# Tuning a nanobody against an Lrp/AsnC family regulator

A surface that mixes helix and strand, with charged side chains among nonpolar ones, asks a binder to cover greasy patches without leaving polar groups unpartnered. That was the problem posed by this site on an Lrp/AsnC family transcriptional regulator from Haloarculaceae.

Target sequence: MSEPSPRSETDPVGRAAIDGARRAERAGHVDGYAPLIDFDALDARTVAVRLQVAPTALDGVVEMLADHAVTVFETTGRLNVFAVCRFSTDDRRDAFLATLAGDDCVRDVQTNPALRTVVEGDATSLL

Starting nanobody (VHH): EVQLLESGGGEVQPGGSLRLSCAASGFTFSDYDMSWYRQAPGKQREWVSTIDPGGGTKYAESVKGRFTISRDNAKNTLYLQMSSLRAEDTAVYYCATLIFYPLPGGWYRQTAYWGQGTLVTVKP

Predicted starting complex, target first:
């Protein structure tokens, strides 16, 4: 597994990653910047979530997910939304899941708890 | 069959008190968080309070210091003691729980169960 943060400019591999990111930025392919957060060190509960959502309600459900999700995809199939969610406590996780499960536009809520974060958010090797 | 049945609602003057009860059956009550929600006319249902199996409690900011959630695991009963009631507390109050069911591949289906609600009216 590679490093969780950008490489140093003095490291040849780190310089290549920084140069790649700068090229993407100059080309207008960088949508923004966010910190890479060690959620395991924060004792966060990480949960994969998949939902069956009525197509007309998708925007509203994605808006609900935005407060908790680090990643949201609309996917094919009956379970048409996939998200990776983080919660500071079990109570906050369960309250949000109850809100989803009680929403008339959400027909199925399924979860898979993550054991740990192995790699997240490191796009430097892909540039 | 999971069943939740609220009682104890009624009319009360501002500053008054009420105690709501929720009788639960059809699941292992002591294993799950229990919550109260409320819905005022024309508004979305909002979370009020949650109590975990060990007695840990959380409250919406609007009710902190006025409402106390509790549970009696031996009686499968959830309570909400409401005091210093205000007109904005007028709502139908719902007992709720989120129960998870195992699926293949380490997934769980999360199912919310709701009671029928009990009306609390705080006179203007």
């Amino acid at each position: 597994m590679s490093e969780p943060s950008p490489r140093s400019e003095t490291d040849p591999v780190g310089r290549a990653a920084i140069d790649g990111a700068r090229r993407a930025e100059r080309a207008g392919h960088v949508d923004g910047y966010a910190p890479l957060i060690d959620f395991d060190a924060l004792d966060a509960r990480t949960v994969a979530v998949r939902l069956q959502v009525a197509p007309t309600a998708l925007d509203g459900v994605v808006e609900m997910l935005a407060d908790h999700a680090v990643t949201v995809f609309e996917t094919t199939g009956r379970l048409n939304v996939f998200a990776v969610c983080r919660f500071s406590t079990d109570d906050r996780r369960d309250a949000f899941l109850a809100t989803l499960a009680g929403d008339d536009c959400v027909r199925d809520v399924q979860t898979n708890p993550a054991l740990r974060t192995v790699v997240e958010g490191d796009a430097t090797s892909l540039l | 069959e999971v069943q939740l049945l609220e009682s104890g609602g009624g009319e009360v003057q501002p500053g008054g008190s009420l105690r709501l009860s929720c009788a639960a059956s059809g699941f292992t009550f002591s294993d799950y968080d229990m919550s109260w929600y409320r819905q005022a006319p024309g508004k979305q249902r909002e979370w009020v309070s949650t109590i975990d199996p060990g007695g840990g409690t959380k409250y919406a900011e609007s009710v902190k210091g006025r409402f106390t959630i509790s549970r009696d695991n031996a009686k499968n009963t959830l309570y909400l003691q409401m005091s210093s009631l205000r007109a904005e507390d007028t709502a139908v109050y719902y007992c709720a729980t989120l129960i998870f069911y195992p699926l293949p591949g380490g997934w769980y289906r999360q199912t919310a169960y709701w009671g029928q609600g009990t009306l609390v009216t705080v006179k203007p």

All structures and binding changes here were computed, not measured in the lab. Numbering runs sequentially along each chain and follows no antibody scheme. A script chose the changes, and each mutant was built on the running best and compared with it.

## D33N/K58N/R109S

D33N/K58N/R109S was predicted to make the nanobody a far looser binder than the starting design. Binder D33 in CDR1 had sat near the like-charged target D94, and K58 in CDR2 had rested against target D91. In CDR3, R109 had formed a salt bridge with target D108, close to target R78. The mutant could not be placed reliably on the target. Losing the salt bridge may have outweighed any relief from repulsion, but no change was isolated.

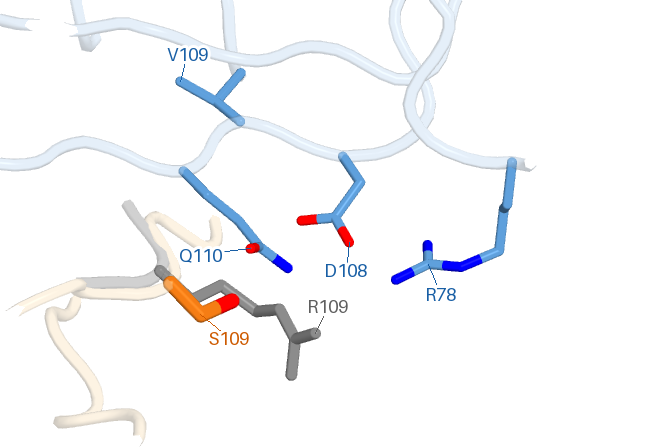
R109S, with the old side chain in gray, the new one in orange and target R78, D108, V109 and Q110 in blue. The close-ups each come from a single predicted structure, whose polar contacts are dashed; only those that persist from model to model count as bonds in the text.

## T111V

The bottom line on T111V was much poorer predicted binding. Binder T111 in CDR3 had only grazed target A101, yet replacing its hydroxyl with a methyl left no dependable model of the complex. So slight a contact did not explain so large a loss.

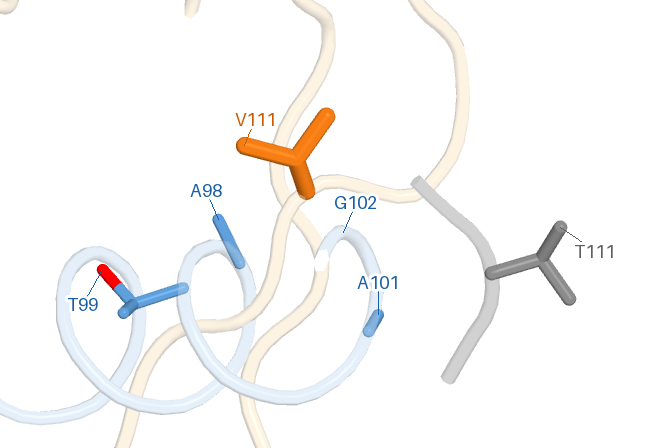
T111V laid onto the earlier design's pose, with target A98, T99, A101 and G102.

## Q110Y

What Q110Y did to this binder was keep its modelled affinity about the same. The CDR3 glutamine had lain against target L97, V109 and T111, with a backbone hydrogen bond to target V109. Tyrosine kept these contacts but gave up a hydrogen bond to target T111, for which its broader ring may have compensated. The starting design remained the running best.

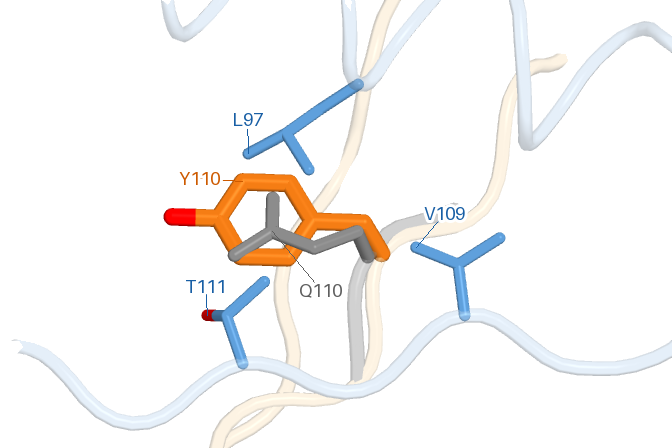
Q110Y beside target L97, V109 and T111.

## D52P/L98F/W107Y

Introducing D52P/L98F/W107Y greatly decreased predicted affinity. Binder D52 in CDR2 had made no lasting contact. In CDR3, L98 had leaned on the target helix at D94, L97 and A98, while binder W107 had covered target strand residues A48, R50, Q110, T111 and N112. No convincing bound arrangement emerged. Reshaping either packing side chain, or constraining CDR2 with proline, could have been responsible.

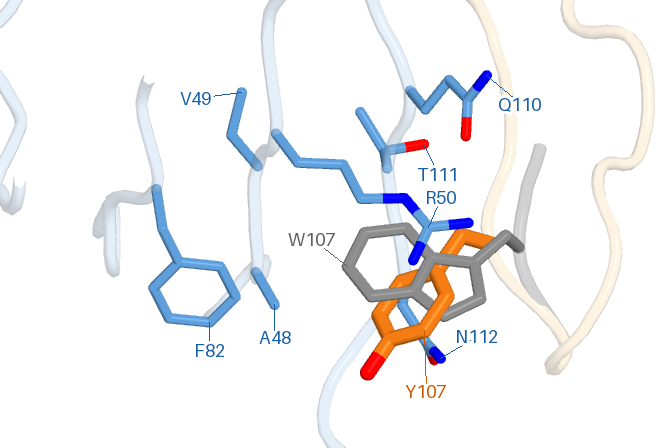
W107Y laid onto the earlier design's pose, among target A48, R50, F82, Q110, T111 and N112.

## G105P

Once G105P was in the sequence, computed affinity was lower. Binder G105 in CDR3 had brushed target N112, whereas proline made no consistent contact. Glycine allows backbone angles that proline forbids, so the cost probably lay in the shape of the loop.

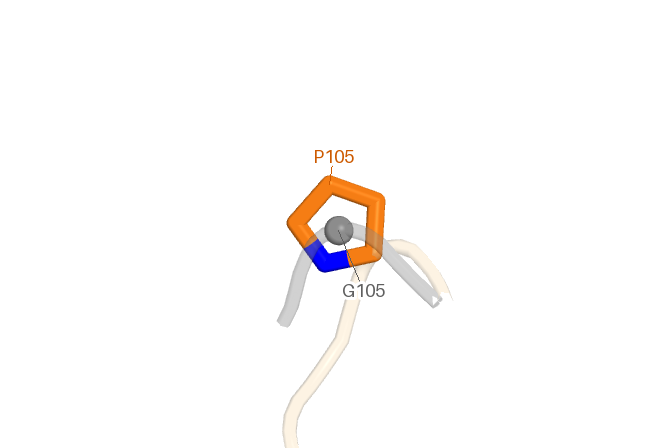
G105P, with no target residue near enough to be drawn.

## Y108R

Y108R was predicted to make the nanobody a tighter binder, and it was carried forward. At this CDR3 position, tyrosine and arginine alike paired their backbone with that of target T111 and rested on target P113. Arginine's long aliphatic stem can stand in for a ring against proline, but the unchanged contacts did not account for the gain.

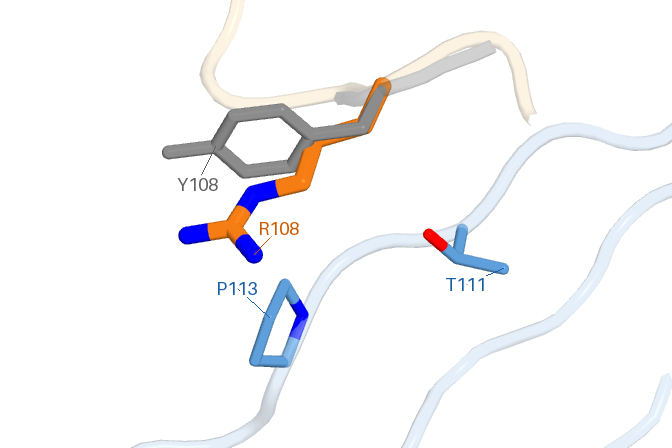
Y108R beside target T111 and P113.

## L98D

For L98D, the bottom line was far poorer predicted binding. Binder L98 had nestled against target D94, L97 and A98, and with aspartate the complex could not be modelled with confidence. The likely reason was twofold: nonpolar packing was lost, and a carboxylate that is costly to bury was put near the target's acidic D94.

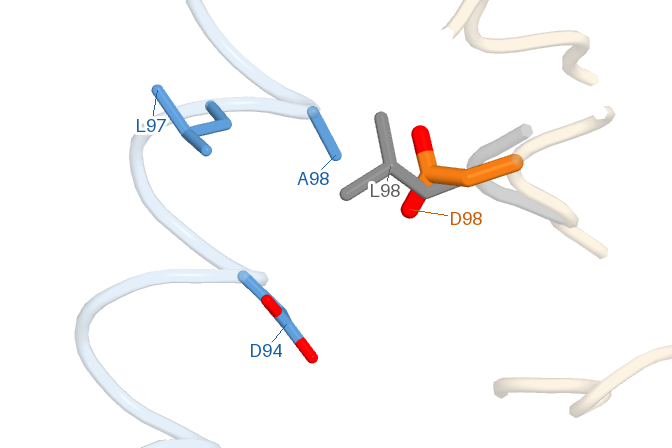
L98D laid onto the earlier design's pose, with target D94, L97 and A98.

## W107G/R108Y/Q110Y

The effect of W107G/R108Y/Q110Y was to lower modelled affinity sharply. Binder W107 had spread across the target's strands, now reaching target F82 too, while binder R108 and Q110 had bonded to the backbone of target T111 and V109. The mutant had no trustworthy pose. It differed only by W107G from the earlier, tolerated Q110Y mutant, which pointed to the missing indole as the cause.

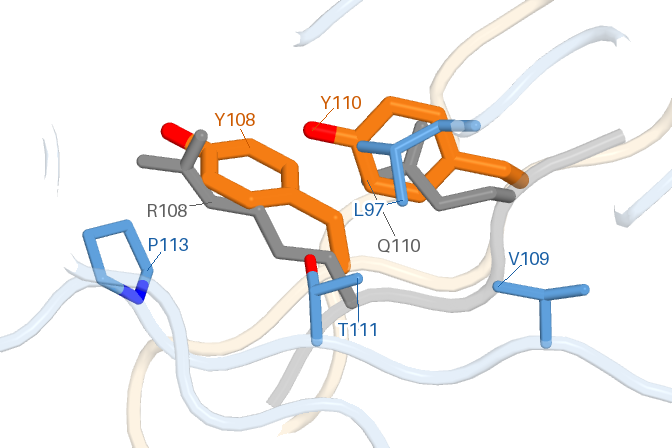
Q110Y and R108Y with target L97, V109, T111 and P113.

## W107L

Introducing W107L severely decreased the binder's predicted affinity. Tryptophan had contacted target A48, R50, F82, Q110, T111 and N112, but leucine yielded no reliable complex. Hydrophobicity alone was apparently insufficient. A broad, flat indole can span both nonpolar groups and the stems of polar side chains, as a small branched residue cannot.

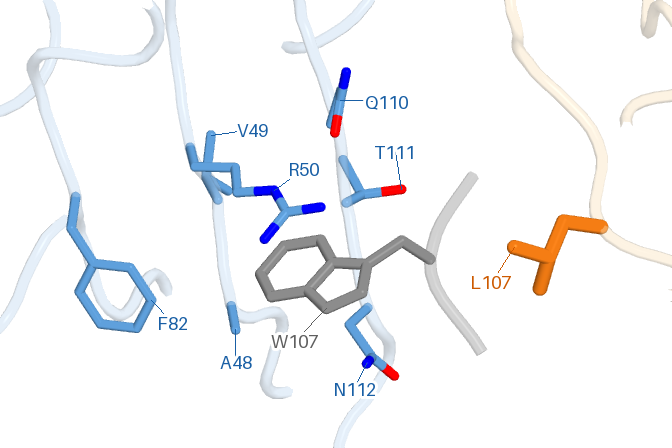
W107L laid onto the earlier design's pose, among target A48, R50, F82, Q110, T111 and N112.

## Q110Y alongside R108

Once Q110Y was in the sequence with binder R108, predicted affinity was higher, and the mutant became the running best. As before, tyrosine kept the packing against target L97, V109 and T111 and the backbone bond to target V109, while losing the hydrogen bond to target T111. Binder R108 also came away from target P113. These contacts did not explain the gain, but the contrast with the first Q110Y mutant suggested that a change's value depended on its neighbours.

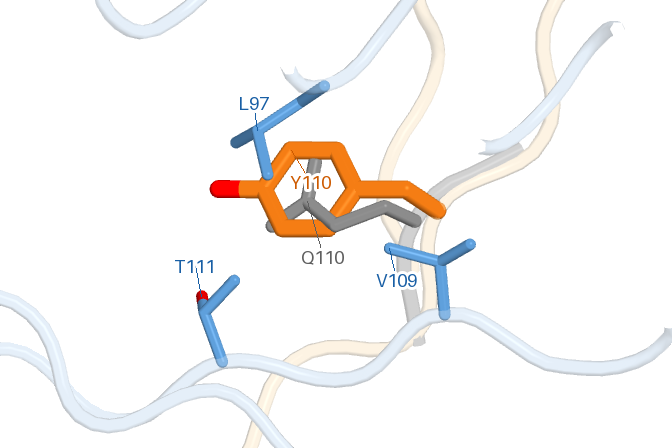
Q110Y with target L97, V109 and T111.

## D33N/R108Y/A112M

D33N/R108Y/A112M gave what was expected to be a tighter binder than the running best, and all three changes were kept. In CDR3, A112 had touched target A98 and A101, and methionine reached further along that helix to G102. The restored binder Y108 regained target P113. Binder D33 had no stable contact by this stage, and its neutral replacement just skimmed target D94.

Meanwhile, binder Y37, W47 and L98 lost their packing against target A95, D91 and D94, respectively. A flexible nonpolar side chain lying over small helix residues was a plausible source of the gain, but no single change could be credited.

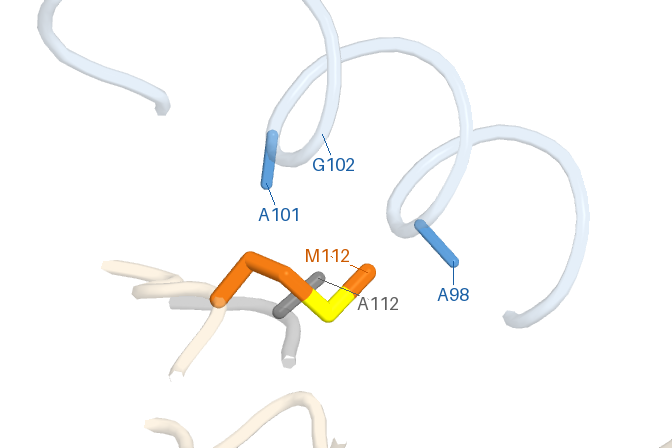
A112M beside target A98, A101 and G102.

## R109F

R109F came down to much poorer computed binding. Binder R109 had lain against target D108 and formed a salt bridge with it. Phenylalanine met target Q110 instead, and binder Y110 picked up a hydrogen bond to target T111. Neither appeared to replace the charge pair, which was seemingly worth more than any repulsion from target R78.

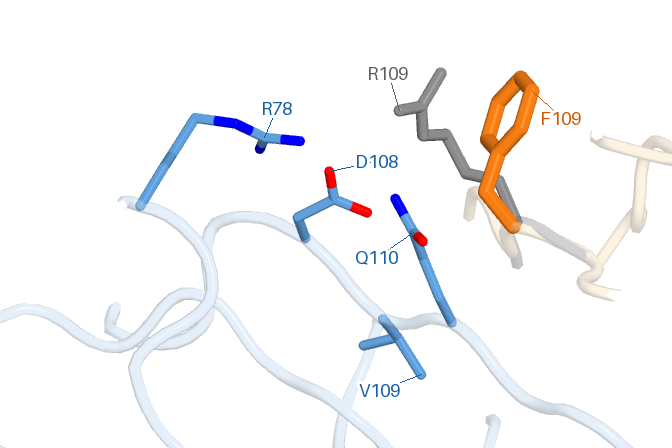
R109F with target R78, D108, V109 and Q110.

## K58H

What K58H did was leave predicted affinity essentially unchanged, and it was not kept. Binder K58 had by now formed a salt bridge with target D91, which the shorter, mostly neutral histidine hardly reached. This CDR2 charge pair therefore seemed more dispensable than the one made by binder R109.

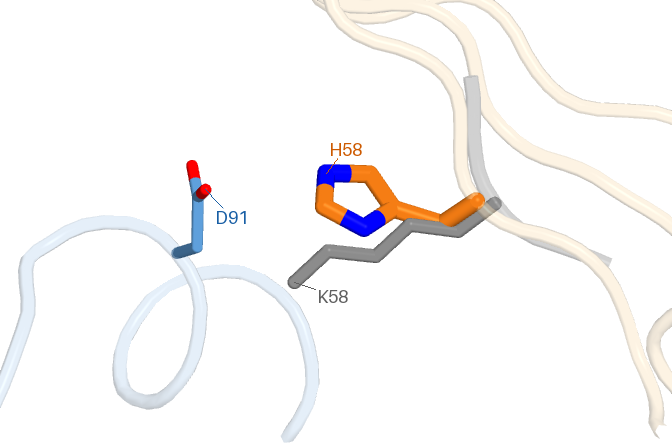
K58H beside target D91.

## Y108T/R109H/Y110I

Introducing Y108T/R109H/Y110I decreased modelled affinity. Threonine retained the backbone bond to target T111 but lost target P113, and histidine offered target D108 a hydrogen bond in place of the salt bridge. Isoleucine preserved the contacts of binder Y110, while binder L98 slipped off target L97. Because the backbone pairing survived, weaker side-chain interactions were the likelier cause, though their shares could not be separated.

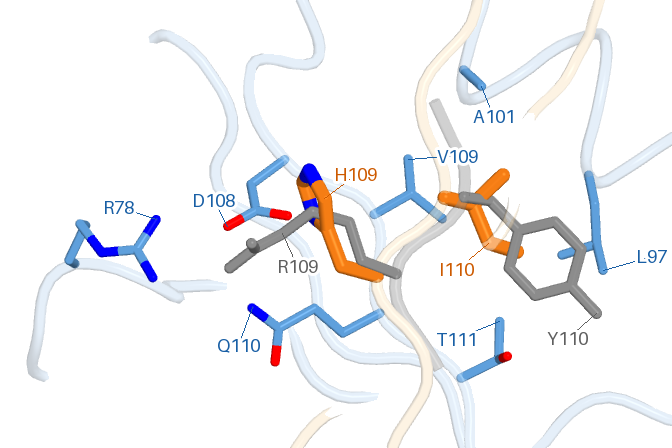
Y110I and R109H with target R78, L97, A101, D108, V109, Q110 and T111.

## T111K

With T111K in the sequence, expected affinity was about the same, and the running best stood. Neither threonine nor lysine held a contact with the target. Taken with T111V, this suggested that the position accepted polar side chains of quite different sizes more readily than a nonpolar one.

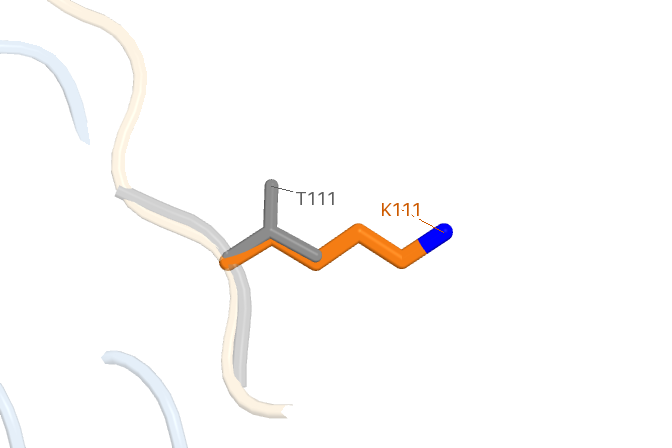
T111K, with no target residue close enough to appear.

## M112Y

M112Y was predicted to make the nanobody a much looser binder than the running best. Tyrosine touched target A98, A101 and G102 just as methionine had, so the contacts alone gave no explanation. A rigid ring with a polar tip may have suited this stretch of helix less well than either small alanine or pliable methionine.

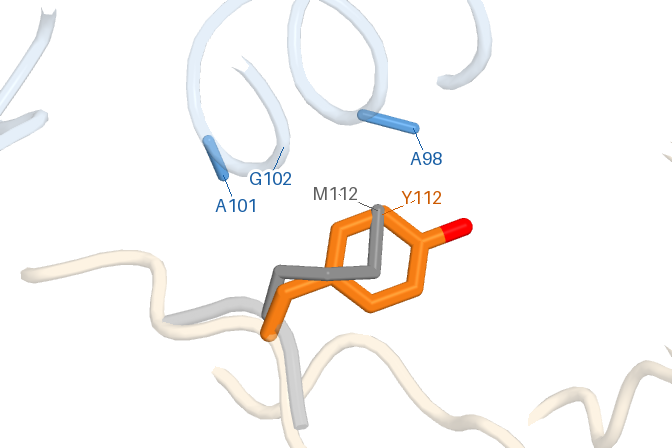
M112Y beside target A98, A101 and G102.

## D52S/G106P/T111V

The bottom line on D52S/G106P/T111V was far poorer predicted binding. Binder positions 52 and 111 had no persistent contact before or after. G106 in CDR3 had lightly touched target T111, N112 and P113. Proline settled against target N112, and binder G105 lost its backbone hydrogen bond to that residue. A distorted loop was plausible, but T111V had been damaging alone in the starting design, so proline could not take all the blame.

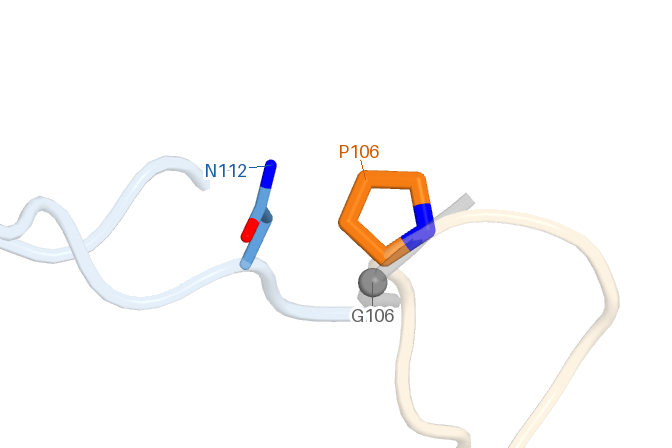
G106P beside target N112.

## Y110N

Y110N kept this binder's computed affinity roughly level, and it was not carried forward. Asparagine held the backbone bond and packing with target V109, gave up packing against target L97 and T111, and formed a hydrogen bond to the latter. Binder W107 gained target V49 and F82, while binder R109 stopped packing against target D108. These gains and losses may have cancelled.

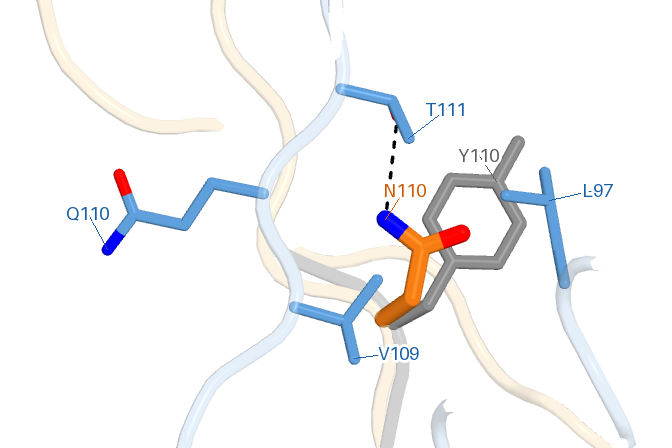
Y110N with target L97, V109, Q110 and T111.

## D33N/Q110Y/A112M

The overall best design differed from the start by D33N/Q110Y/A112M, binder position 108 having returned to tyrosine. It was predicted to bind far better than the starting nanobody, with a confidently modelled interface.

Final sequence: EVQLLESGGGEVQPGGSLRLSCAASGFTFSDYNMSWYRQAPGKQREWVSTIDPGGGTKYAESVKGRFTISRDNAKNTLYLQMSSLRAEDTAVYYCATLIFYPLPGGWYRYTMYWGQGTLVTVKP

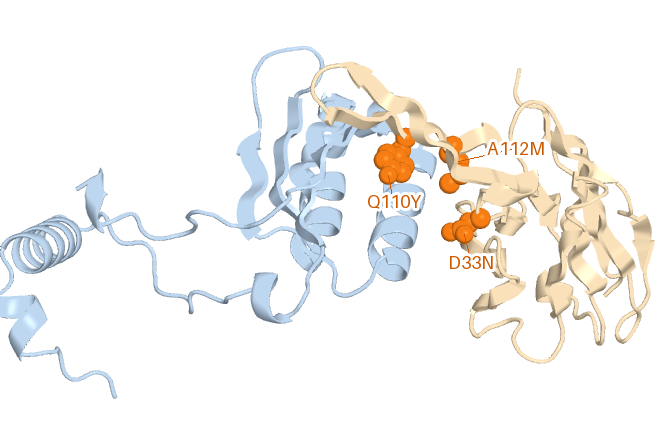
The whole final complex, with the target in pale blue, the binder in pale orange and the side chains that differ from the start as orange spheres.

## What the target wanted from a binder

The predictions favored a CDR3 that paired its backbone with a target strand, through binder positions 108 and 110 opposite target T111 and V109. Side chains there had some freedom: tyrosine or arginine served at 108, and glutamine, tyrosine or asparagine at 110, with preferences depending on background.

The more demanding binder positions called for a broad tryptophan at 107 over the strands, a nonpolar leucine at 98 against the helix, and a positively charged arginine at 109 facing target D108. Methionine at binder 112 and asparagine at 33 were favored only as part of a joint change. The salt bridge from binder K58 appeared optional. Framework R45 paired with target D104 and framework W114 rested on target G102, but neither was varied.

The predictions argued against shrinking binder W107, putting an acid at 98, removing the charge at 109, and placing valine at 111 or tyrosine at 112. They also favored keeping glycine over proline at binder 105 and, less certainly, at 106.